The target is 2,3-bisphosphoglycerate-dependent phosphoglycerate mutase from Piscirickettsiaceae.

Target sequence: MSKQLRELMLLRHAKSDWKEPELPDRERPISDKGKKSACKMANWLSQNNVLPDLVWVSPAKRAQQTLKRLNLPKEIPVETQELLYLANTDQLKDLLSKIPAQFERIMLIGHNPGFEKLMRQLMATDDPSKPELFPTATLAHFILPNQWHDLSTGDAKLINFIRPKDITLASCKETT

Starting minibinder sequence: MSPRFRRALKAFLEMRKEKKATKNERRHYEAVLEAAAEPRNHPRAARIMEILVEQDRKERAAQ

Predicted starting complex, target first:
Amino acid sequence: MSKQLRELMLLRHAKSDWKEPELPDRERPISDKGKKSACKMANWLSQNNVLPDLVWVSPAKRAQQTLKRLNLPKEIPVETQELLYLANTDQLKDLLSKIPAQFERIMLIGHNPGFEKLMRQLMATDDPSKPELFPTATLAHFILPNQWHDLSTGDAKLINFIRPKDITLASCKETT
Amino acid sequence: MSPRFRRALKAFLEMRKEKKATKNERRHYEAVLEAAAEPRNHPRAARIMEILVEQDRKERAAQ
Repeated sequence: MSKQLRELMLLRHAKSDWKEPELPDRERPISDKGKKSACKMANWLSQNNVLPDLVWVSPAKRAQQTLKRLNLPKEIPVETQELLYLANTDQLKDLLSKIPAQFERIMLIGHNPGFEKLMRQLMATDDPSKPELFPTATLAHFILPNQWHDLSTGDAKLINFIRPKDITLASCKETT
Repeated sequence: MSPRFRRALKAFLEMRKEKKATKNERRHYEAVLEAAAEPRNHPRAARIMEILVEQDRKERAAQ
């Protein structure tokens, strides 16, 4: 068995648009602020060479639009996963257990509260300096010492936690 | 092995001597070190090792 460094990237979709409150939840798009935040995140990912080798994304319109604005290299395979839509932690862990072993850097684009709770479970720390909340358009980037199917409480180490407010406007692609 | 990775590895080994590490903390560093043995992983492993070392340094300074 090859020794692979496994990285999990949880990206919560960008801020939702509520101009049309009657829309079904699945069809709710990202807001103008969300578009800017996704742009900042896209620039940060590119500049820091934090790129997945597989993307699984929720079918929700806001998640699809967030992915589009990340402007990831086209060769990275992307799959829409119905089970990511408003998934809870058990569903998220089940999905992670099914990642084919050759993939080393997976990005999930999805929703709270599942992402927030999963983040807390994976770190399993009482350290008050560690994040507890998972804002929109925010990346939680972990390394994992185990295979995808062996994921358990406290196994992950958070190596990047990037919120849009942590990224300067100079890093947004629209400014170049 | 790059000079940058060698410096990070040295820092990790010194910090491990000075710190009571849990099983999980050691597993994270060891996973990165094991990945670095594969040439295709070395740039990623070096970057992640630097992040881990810097995080541990900041945590110790906050005590």

All structures here are computed, so every effect on binding is a prediction rather than a measurement.

## Variant 1: positions 44, 45 and 55

Three binder residues change: arginine 44 to aspartate, alanine 45 to aspartate and glutamine 55 to tryptophan. In the starting design, our parent, Arg44 forms salt bridges with target Glu7 and Glu104, Ala45 has no consistent partner, and Gln55 hydrogen-bonds to the target's Leu158 backbone.

The variant scores below the parent and has no reliable docked position. The aspartates may repel the target's glutamates, although no substitution is tested separately.

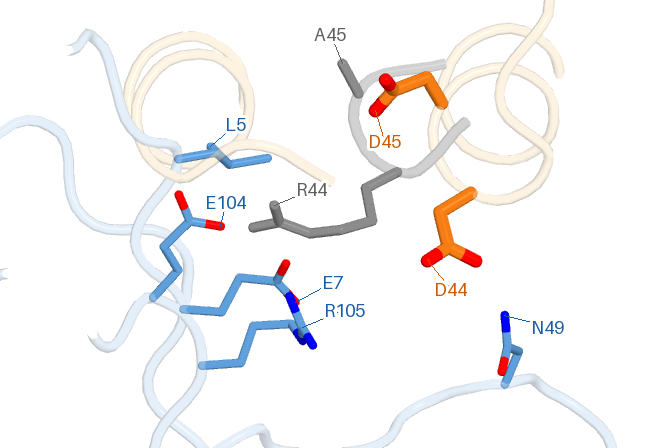
Arginine 44 to aspartate and alanine 45 to aspartate, overlaid on the parent's pose, with old side chains gray, new ones orange, and target residues, including Leu5, Glu7 and Glu104, blue. Dashes in these pictures mark polar contacts in a single prediction; the text goes by what most predictions agree on, which may be fewer bonds.

## Variant 2: positions 27, 48 and 55

The substitutions are arginine 27 to histidine, isoleucine 48 to tyrosine and glutamine 55 to isoleucine. Arg27 contacts target Pro145, Asn146 and Asp155; Ile48 lies against target Leu5, Glu7, Ile143 and Ile159; Gln55 bonds to the target's backbone.

Computed binding goes down, and the binder's placement becomes uncertain. Tyrosine may be too large for this mostly nonpolar patch, but lost polar contacts could also be responsible.

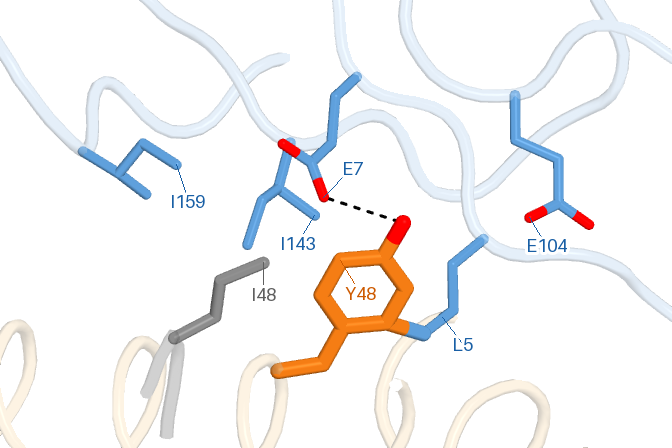
Isoleucine 48 to tyrosine, among target Leu5, Glu7, Ile143 and Ile159.

## Variant 3: positions 31, 48 and 52

This variant changes alanine 31 to glutamate, isoleucine 48 to valine and leucine 52 to alanine. Ala31 rests on target Pro145, while Ile48 and Leu52 both touch target Ile143 and its surroundings.

The combination is predicted to be damaging, and no dependable complex emerges. Plausibly, the shorter side chains leave hydrophobic surface uncovered while glutamate brings an unpaired charge against the proline.

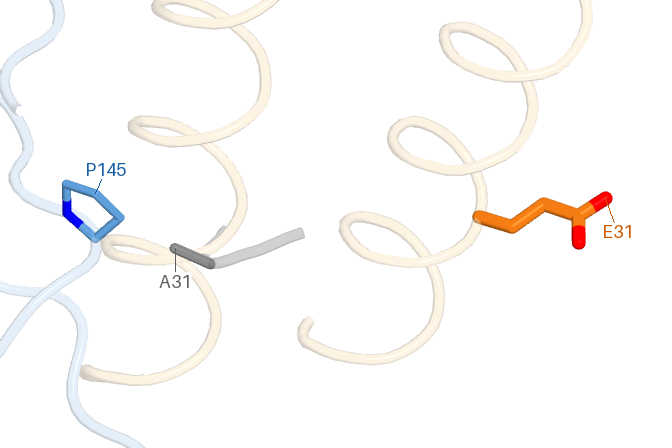
Alanine 31 to glutamate beside target Pro145, overlaid on the parent's pose.

## Variant 4: position 27

The only substitution is arginine 27 to valine, in the binder's second helix. Arg27 touches target Pro145, hydrogen-bonds to Asn146 and pairs with the charge of Asp155.

Valine is predicted to be tolerated, with no clear gain, so the parent stays. Only the Pro145 contact survives. In this background, nonpolar packing may compensate for the missing polar interactions.

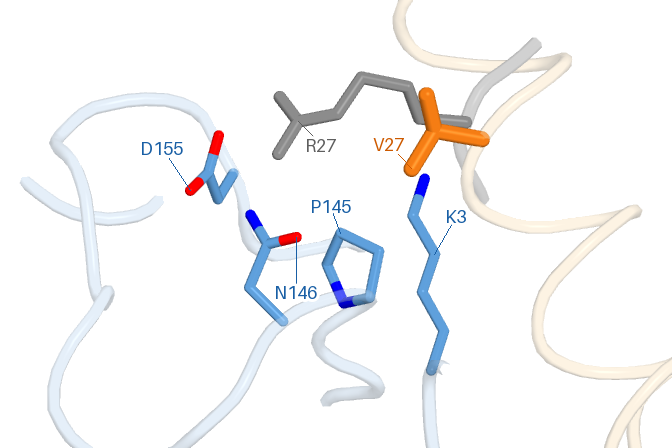
Arginine 27 to valine, with target Pro145, Asn146 and Asp155.

## Variant 5: positions 34, 35 and 44

Here the changes are glutamate 34 to isoleucine, alanine 35 to glutamate and arginine 44 to tyrosine. Glu34 touches target Lys3, Ala35 touches target Leu5, and Arg44 bridges target Glu7 and Glu104.

Together they are expected to hurt. The modeled binder finds no well-defined seat. Tyrosine cannot form salt bridges, which is one possible cause; a new charge beside Leu5 is another.

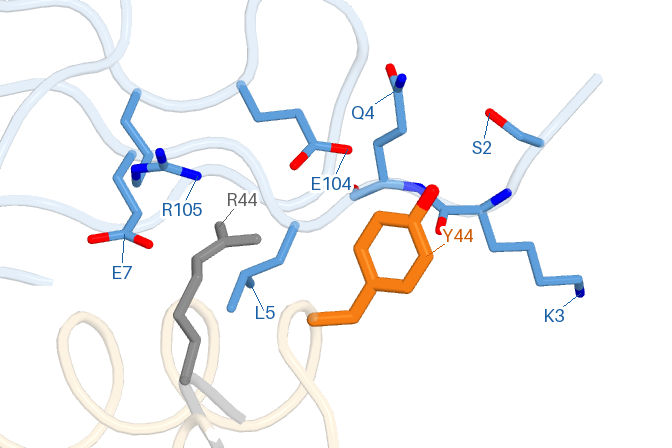
Arginine 44 to tyrosine, overlaid on the parent's pose near target Leu5, Glu7 and Glu104.

## Variant 6: position 44

Arginine 44 to glutamine is a single substitution in the binder's third helix. Besides its salt bridges, Arg44 lies against target Leu5 and Arg105 and hydrogen-bonds to the Leu5 backbone.

The change is computed to be unfavorable, leaving the binding geometry unresolved. Glutamine can donate hydrogen bonds but is shorter and neutral, suggesting that reach, charge or both matter here.

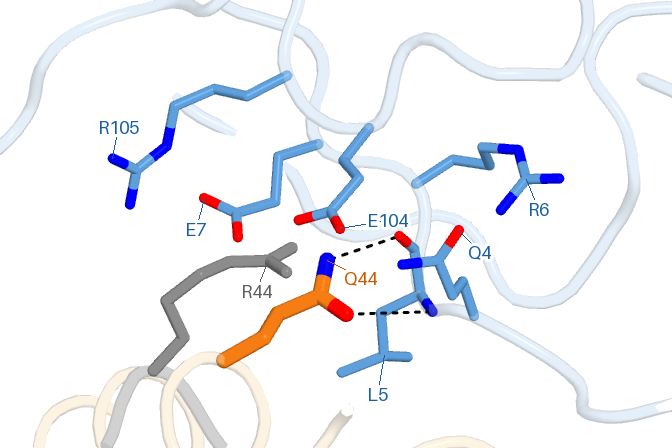
Arginine 44 to glutamine, with target Leu5, Glu7, Glu104 and Arg105.

## Variant 7: position 41

The substitution is asparagine 41 to glutamate. Binder Asn41 only grazes target Lys3 and Glu104.

This variant scores below the parent, and its contacts cannot be assigned reliably. Repulsion from Glu104 is a reasonable guess, since charges interact even without close packing.

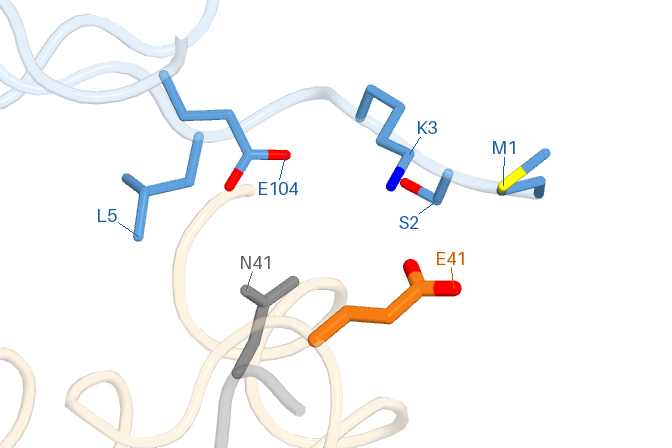
Asparagine 41 to glutamate, near target Lys3, Leu5 and Glu104.

## Variant 8: position 44

Arginine 44 to isoleucine replaces the binder's partner for target Glu7 and Glu104 with a branched hydrocarbon.

Computed binding goes down, with no convincing docked arrangement. Like glutamine, isoleucine lacks arginine's length and positive charge, which supports the idea that this acidic site prefers a long cation.

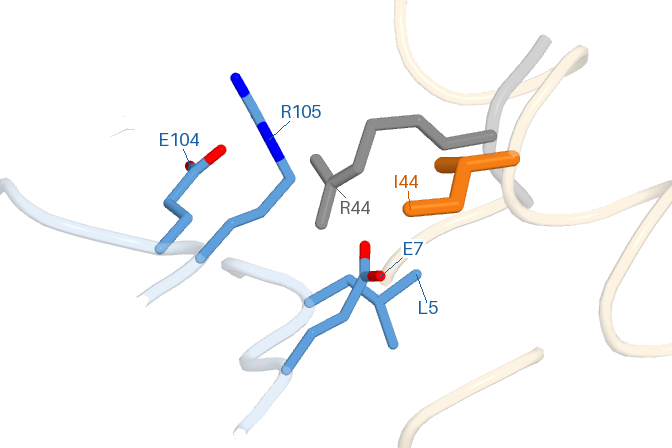
Arginine 44 to isoleucine, overlaid on the parent's pose beside target Glu7 and Glu104.

## Variant 9: position 45

Alanine 45 to isoleucine enlarges a third-helix residue that makes no persistent contact with the target.

The variant scores far above the parent and takes its place. Ile45 just brushes target Leu5, while binder Ala35, Arg44 and Ile48 lose their packing against that leucine. The larger side chain may fill space near Leu5 or steady the binder's helices, but the contacts alone do not explain so large a gain.

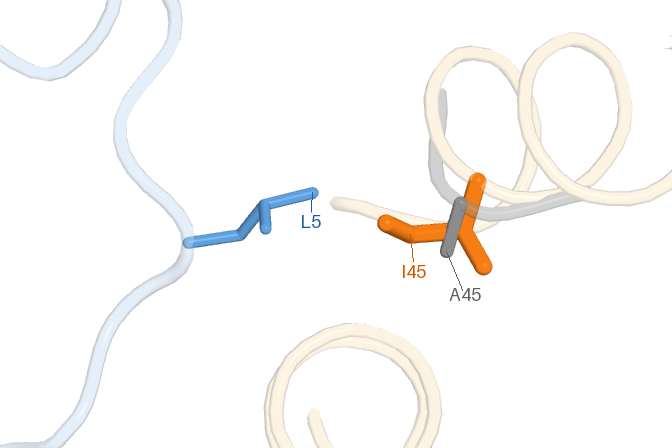
Alanine 45 to isoleucine, next to target Leu5.

## Variant 10: positions 3, 38 and 51

The substitutions are proline 3 to glutamate, glutamate 38 to isoleucine and isoleucine 51 to valine. Pro3, in the first helix, and Glu38, in a loop, have no regular target partners; Ile51 leans on target Ile159.

The set is predicted to be severely damaging, and the binder cannot be placed with confidence. Valine may cover Ile159 less well, or the other changes may disturb the binder's fold.

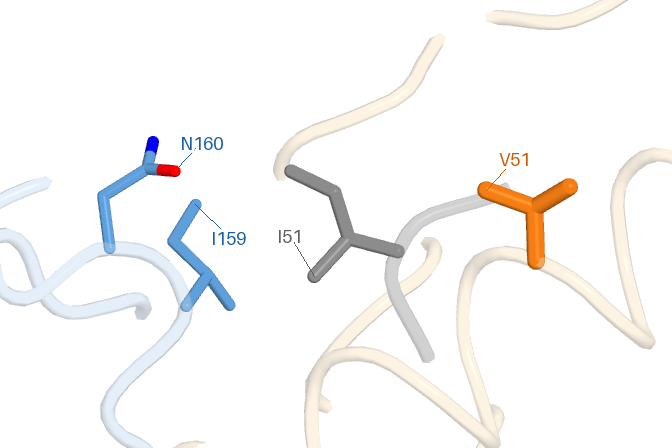
Isoleucine 51 to valine, overlaid on the parent's pose near target Ile159 and Asn160.

## Variant 11: position 27

Arginine 27 to valine is now made in the parent carrying Ile45. Here Arg27 hydrogen-bonds to target Asn146 and forms a salt bridge with Asp155.

This time the substitution is expected to hurt. Val27 touches target Pro145, and binder Glu25 and His28 gain contacts, apparently without making up for arginine's polar bonds. The same change was neutral earlier, so its effect depends on the surrounding sequence.

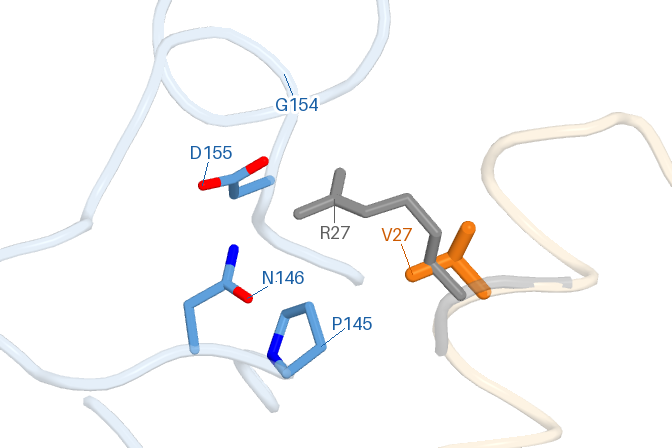
Arginine 27 to valine, with target Pro145, Asn146, Gly154 and Asp155.

## Variant 12: positions 24, 34 and 40

This variant combines asparagine 24 to glutamine, glutamate 34 to asparagine and arginine 40 to lysine. Asn24 touches target Gly154, Glu34 touches target Lys3, and Arg40 pairs with target Glu104.

Computed binding goes up, and all three are carried forward. Gln24 adds a hydrogen bond to the Gly154 backbone, Asn34 skims target Ser2 and Lys3, and Lys40 has no lasting contact. Elsewhere, binder Glu59 gains a salt bridge to target Lys157, and Arg44 loses its backbone bond. Glutamine's extra reach may contribute, but its effect is not isolated.

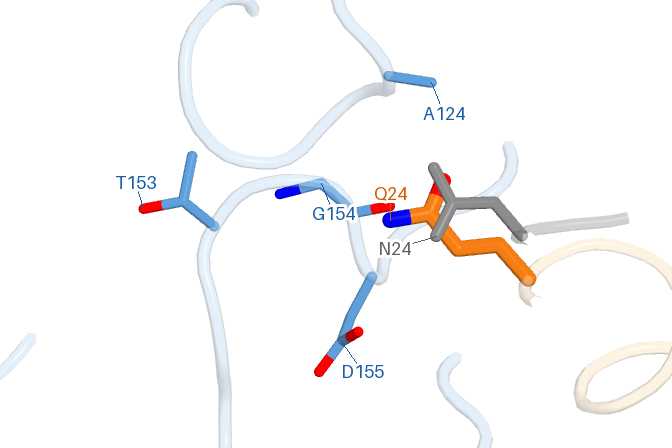
Asparagine 24 to glutamine, beside target Thr153, Gly154 and Asp155.

## Variant 13: position 40

Lysine 40 to arginine restores the starting residue where the parent's lysine does not engage the target.

Computed binding is essentially unchanged, and Lys40 stays. Arginine regains the salt bridge to target Glu104, which therefore seems to add little, perhaps because pairing charges also costs them contact with water.

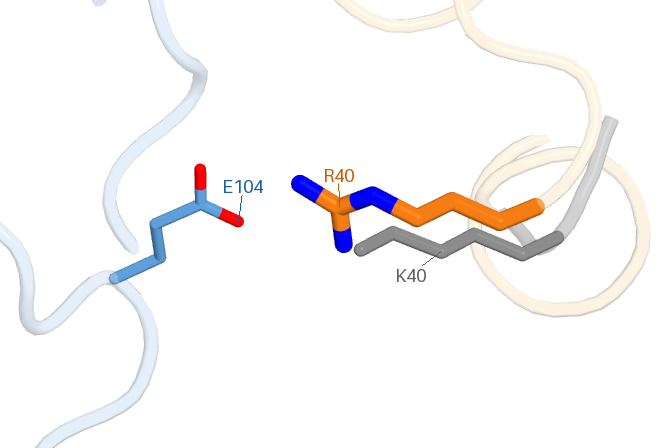
Lysine 40 to arginine, with target Glu104.

## Variant 14: position 44

Arginine 44 to glutamine is repeated in the current parent, where Arg44 forms a salt bridge with target Glu7 and lies against the like-charged target Arg105.

The substitution is computed to be unfavorable. Gln44 hydrogen-bonds to Glu7, but binder Gln24 and Glu59 lose their recently gained bonds. A neutral hydrogen bond seems a poor replacement for the charge pair, even with any repulsion from Arg105 removed.

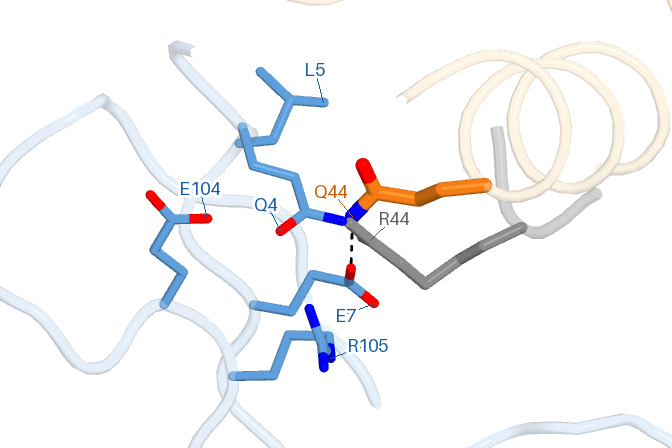
Arginine 44 to glutamine, among target Leu5, Glu7, Glu104 and Arg105.

## Variant 15: position 47

Arginine 47 to glutamine alters a third-helix residue that makes only glancing contact with target Asn48.

The change is predicted to be advantageous, and this variant becomes the parent. Gln47 hydrogen-bonds to target Arg105 and to the backbones of Asn48 and Asn49. Binder Arg44 recovers its bond to the target's Leu5 backbone, and binder Glu25 pairs with target Lys157. An amide both donates and accepts hydrogen bonds, which probably suits this site better than another positive charge near Arg105.

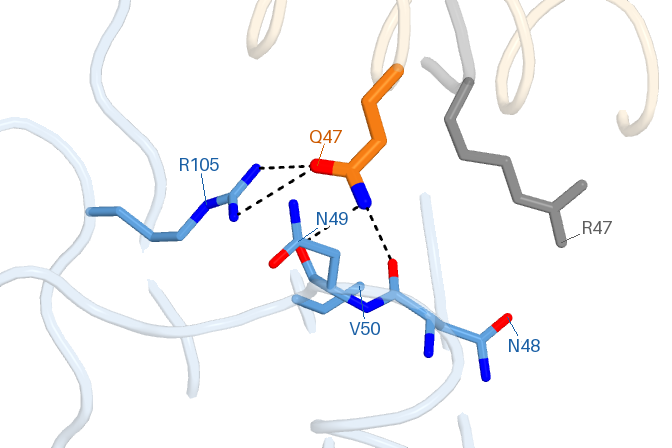
Arginine 47 to glutamine, with target Asn48, Asn49, Val50 and Arg105.

## Variant 16: position 47

Glutamine 47 to histidine puts a ring in place of the amide that bonds to target Asn48, Asn49 and Arg105.

The result scores far below the parent. His47 rests on target Val50 and makes none of those hydrogen bonds, and binder Ile48 loses contact with target Leu5. Histidine can also donate and accept, but its rigid ring probably cannot match glutamine's geometry.

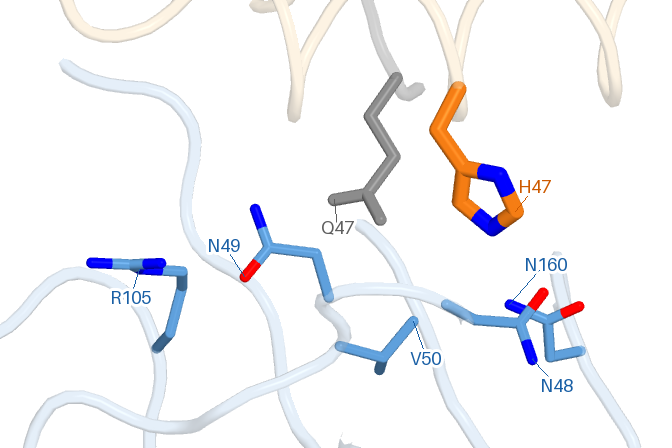
Glutamine 47 to histidine, with target Asn48, Asn49, Val50 and Arg105.

## Variant 17: position 31

Alanine 31 to leucine extends the small second-helix side chain that sits on target Pro145.

The variant scores about level with the parent and is not kept. Leu31 reaches target Leu5 and Leu144 as well as Pro145, while binder His28 loses its contact with that proline. The gain and loss may cancel.

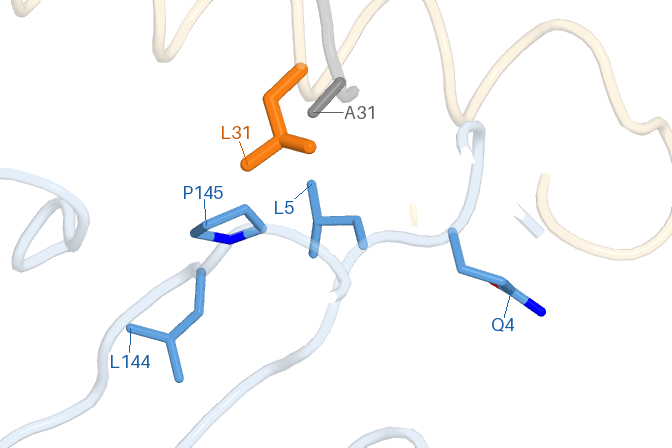
Alanine 31 to leucine, near target Leu5, Leu144 and Pro145.

## Variant 18: position 31

Alanine 31 to valine places a compact, branched side chain at the same contact with target Pro145.

Valine is predicted to be tolerated but no better, so Ala31 remains. Val31 touches target Leu5 and Pro145. This position appears to have room for larger hydrophobic residues without benefiting from them.

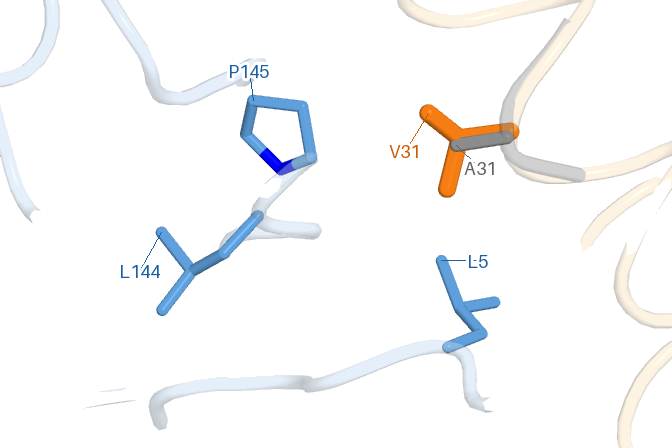
Alanine 31 to valine, near target Leu5, Leu144 and Pro145.

## Variant 19: position 52

The substitution is leucine 52 to lysine. Binder Leu52 nestles against target Lys157 and Ile159.

Lysine is expected to hurt, and the parent is retained. The packing at this position disappears, and the new positive charge lies close to Lys157. Repulsion and lost hydrophobic contact likely outweigh a new contact between binder Ile51 and target Asn160.

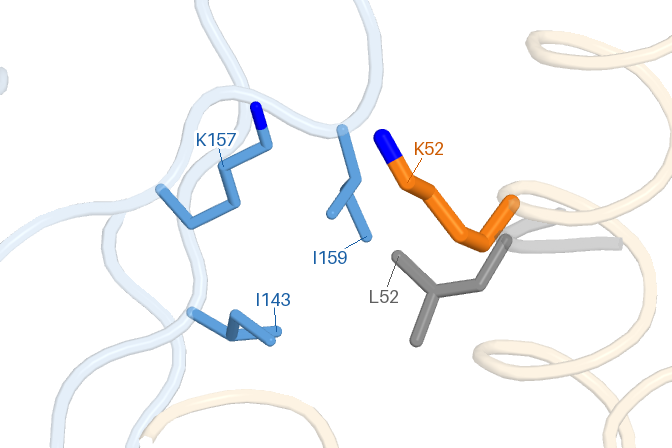
Leucine 52 to lysine, with target Ile143, Lys157 and Ile159.

## The resulting design

Variant 15 is the best overall and scores far above the start. It carries Gln24, Asn34, Lys40, Ile45 and Gln47.

Final sequence: MSPRFRRALKAFLEMRKEKKATKQERRHYEAVLNAAAEPKNHPRIAQIMEILVEQDRKERAAQ

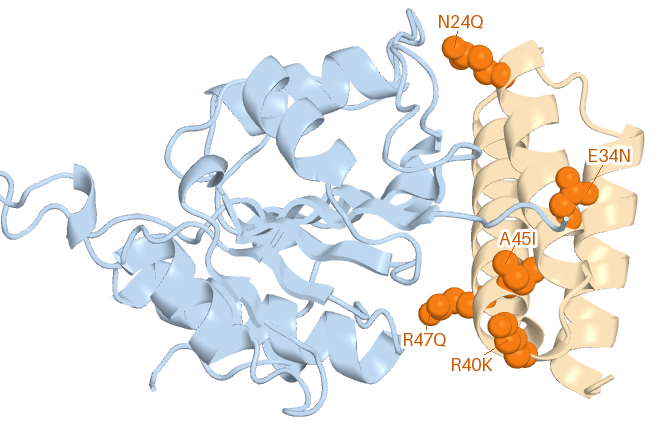
The final complex, with the target pale blue, the binder pale orange and side chains that differ from the start as orange spheres.

The predictions favor a hydrophobic face on the binder's third helix, with Ile45, Ile48, Ile51 and Leu52 covering target Leu5, Ile143 and Ile159. Beside it, they favor two specific polar residues: arginine at 44 for target Glu7 and Glu104, and glutamine at 47 for target Arg105 and the Asn48 and Asn49 backbones.

In the modeled complex, binder Gln24, His28 and Gln55 add hydrogen bonds to the target's backbone, while Glu25 and Glu59 pair with target Lys157 and Lys130, although none of these is tested alone. Binder position 31 accepts alanine, valine or leucine, position 40 accepts lysine or arginine, and arginine is the safer choice at 27.

The predictions argue against removing the binder's arginine at 44, or placing glutamate at 41, histidine at 47 or lysine at 52. Shrinking the hydrophobic face also looks risky, though that evidence comes only from combined substitutions.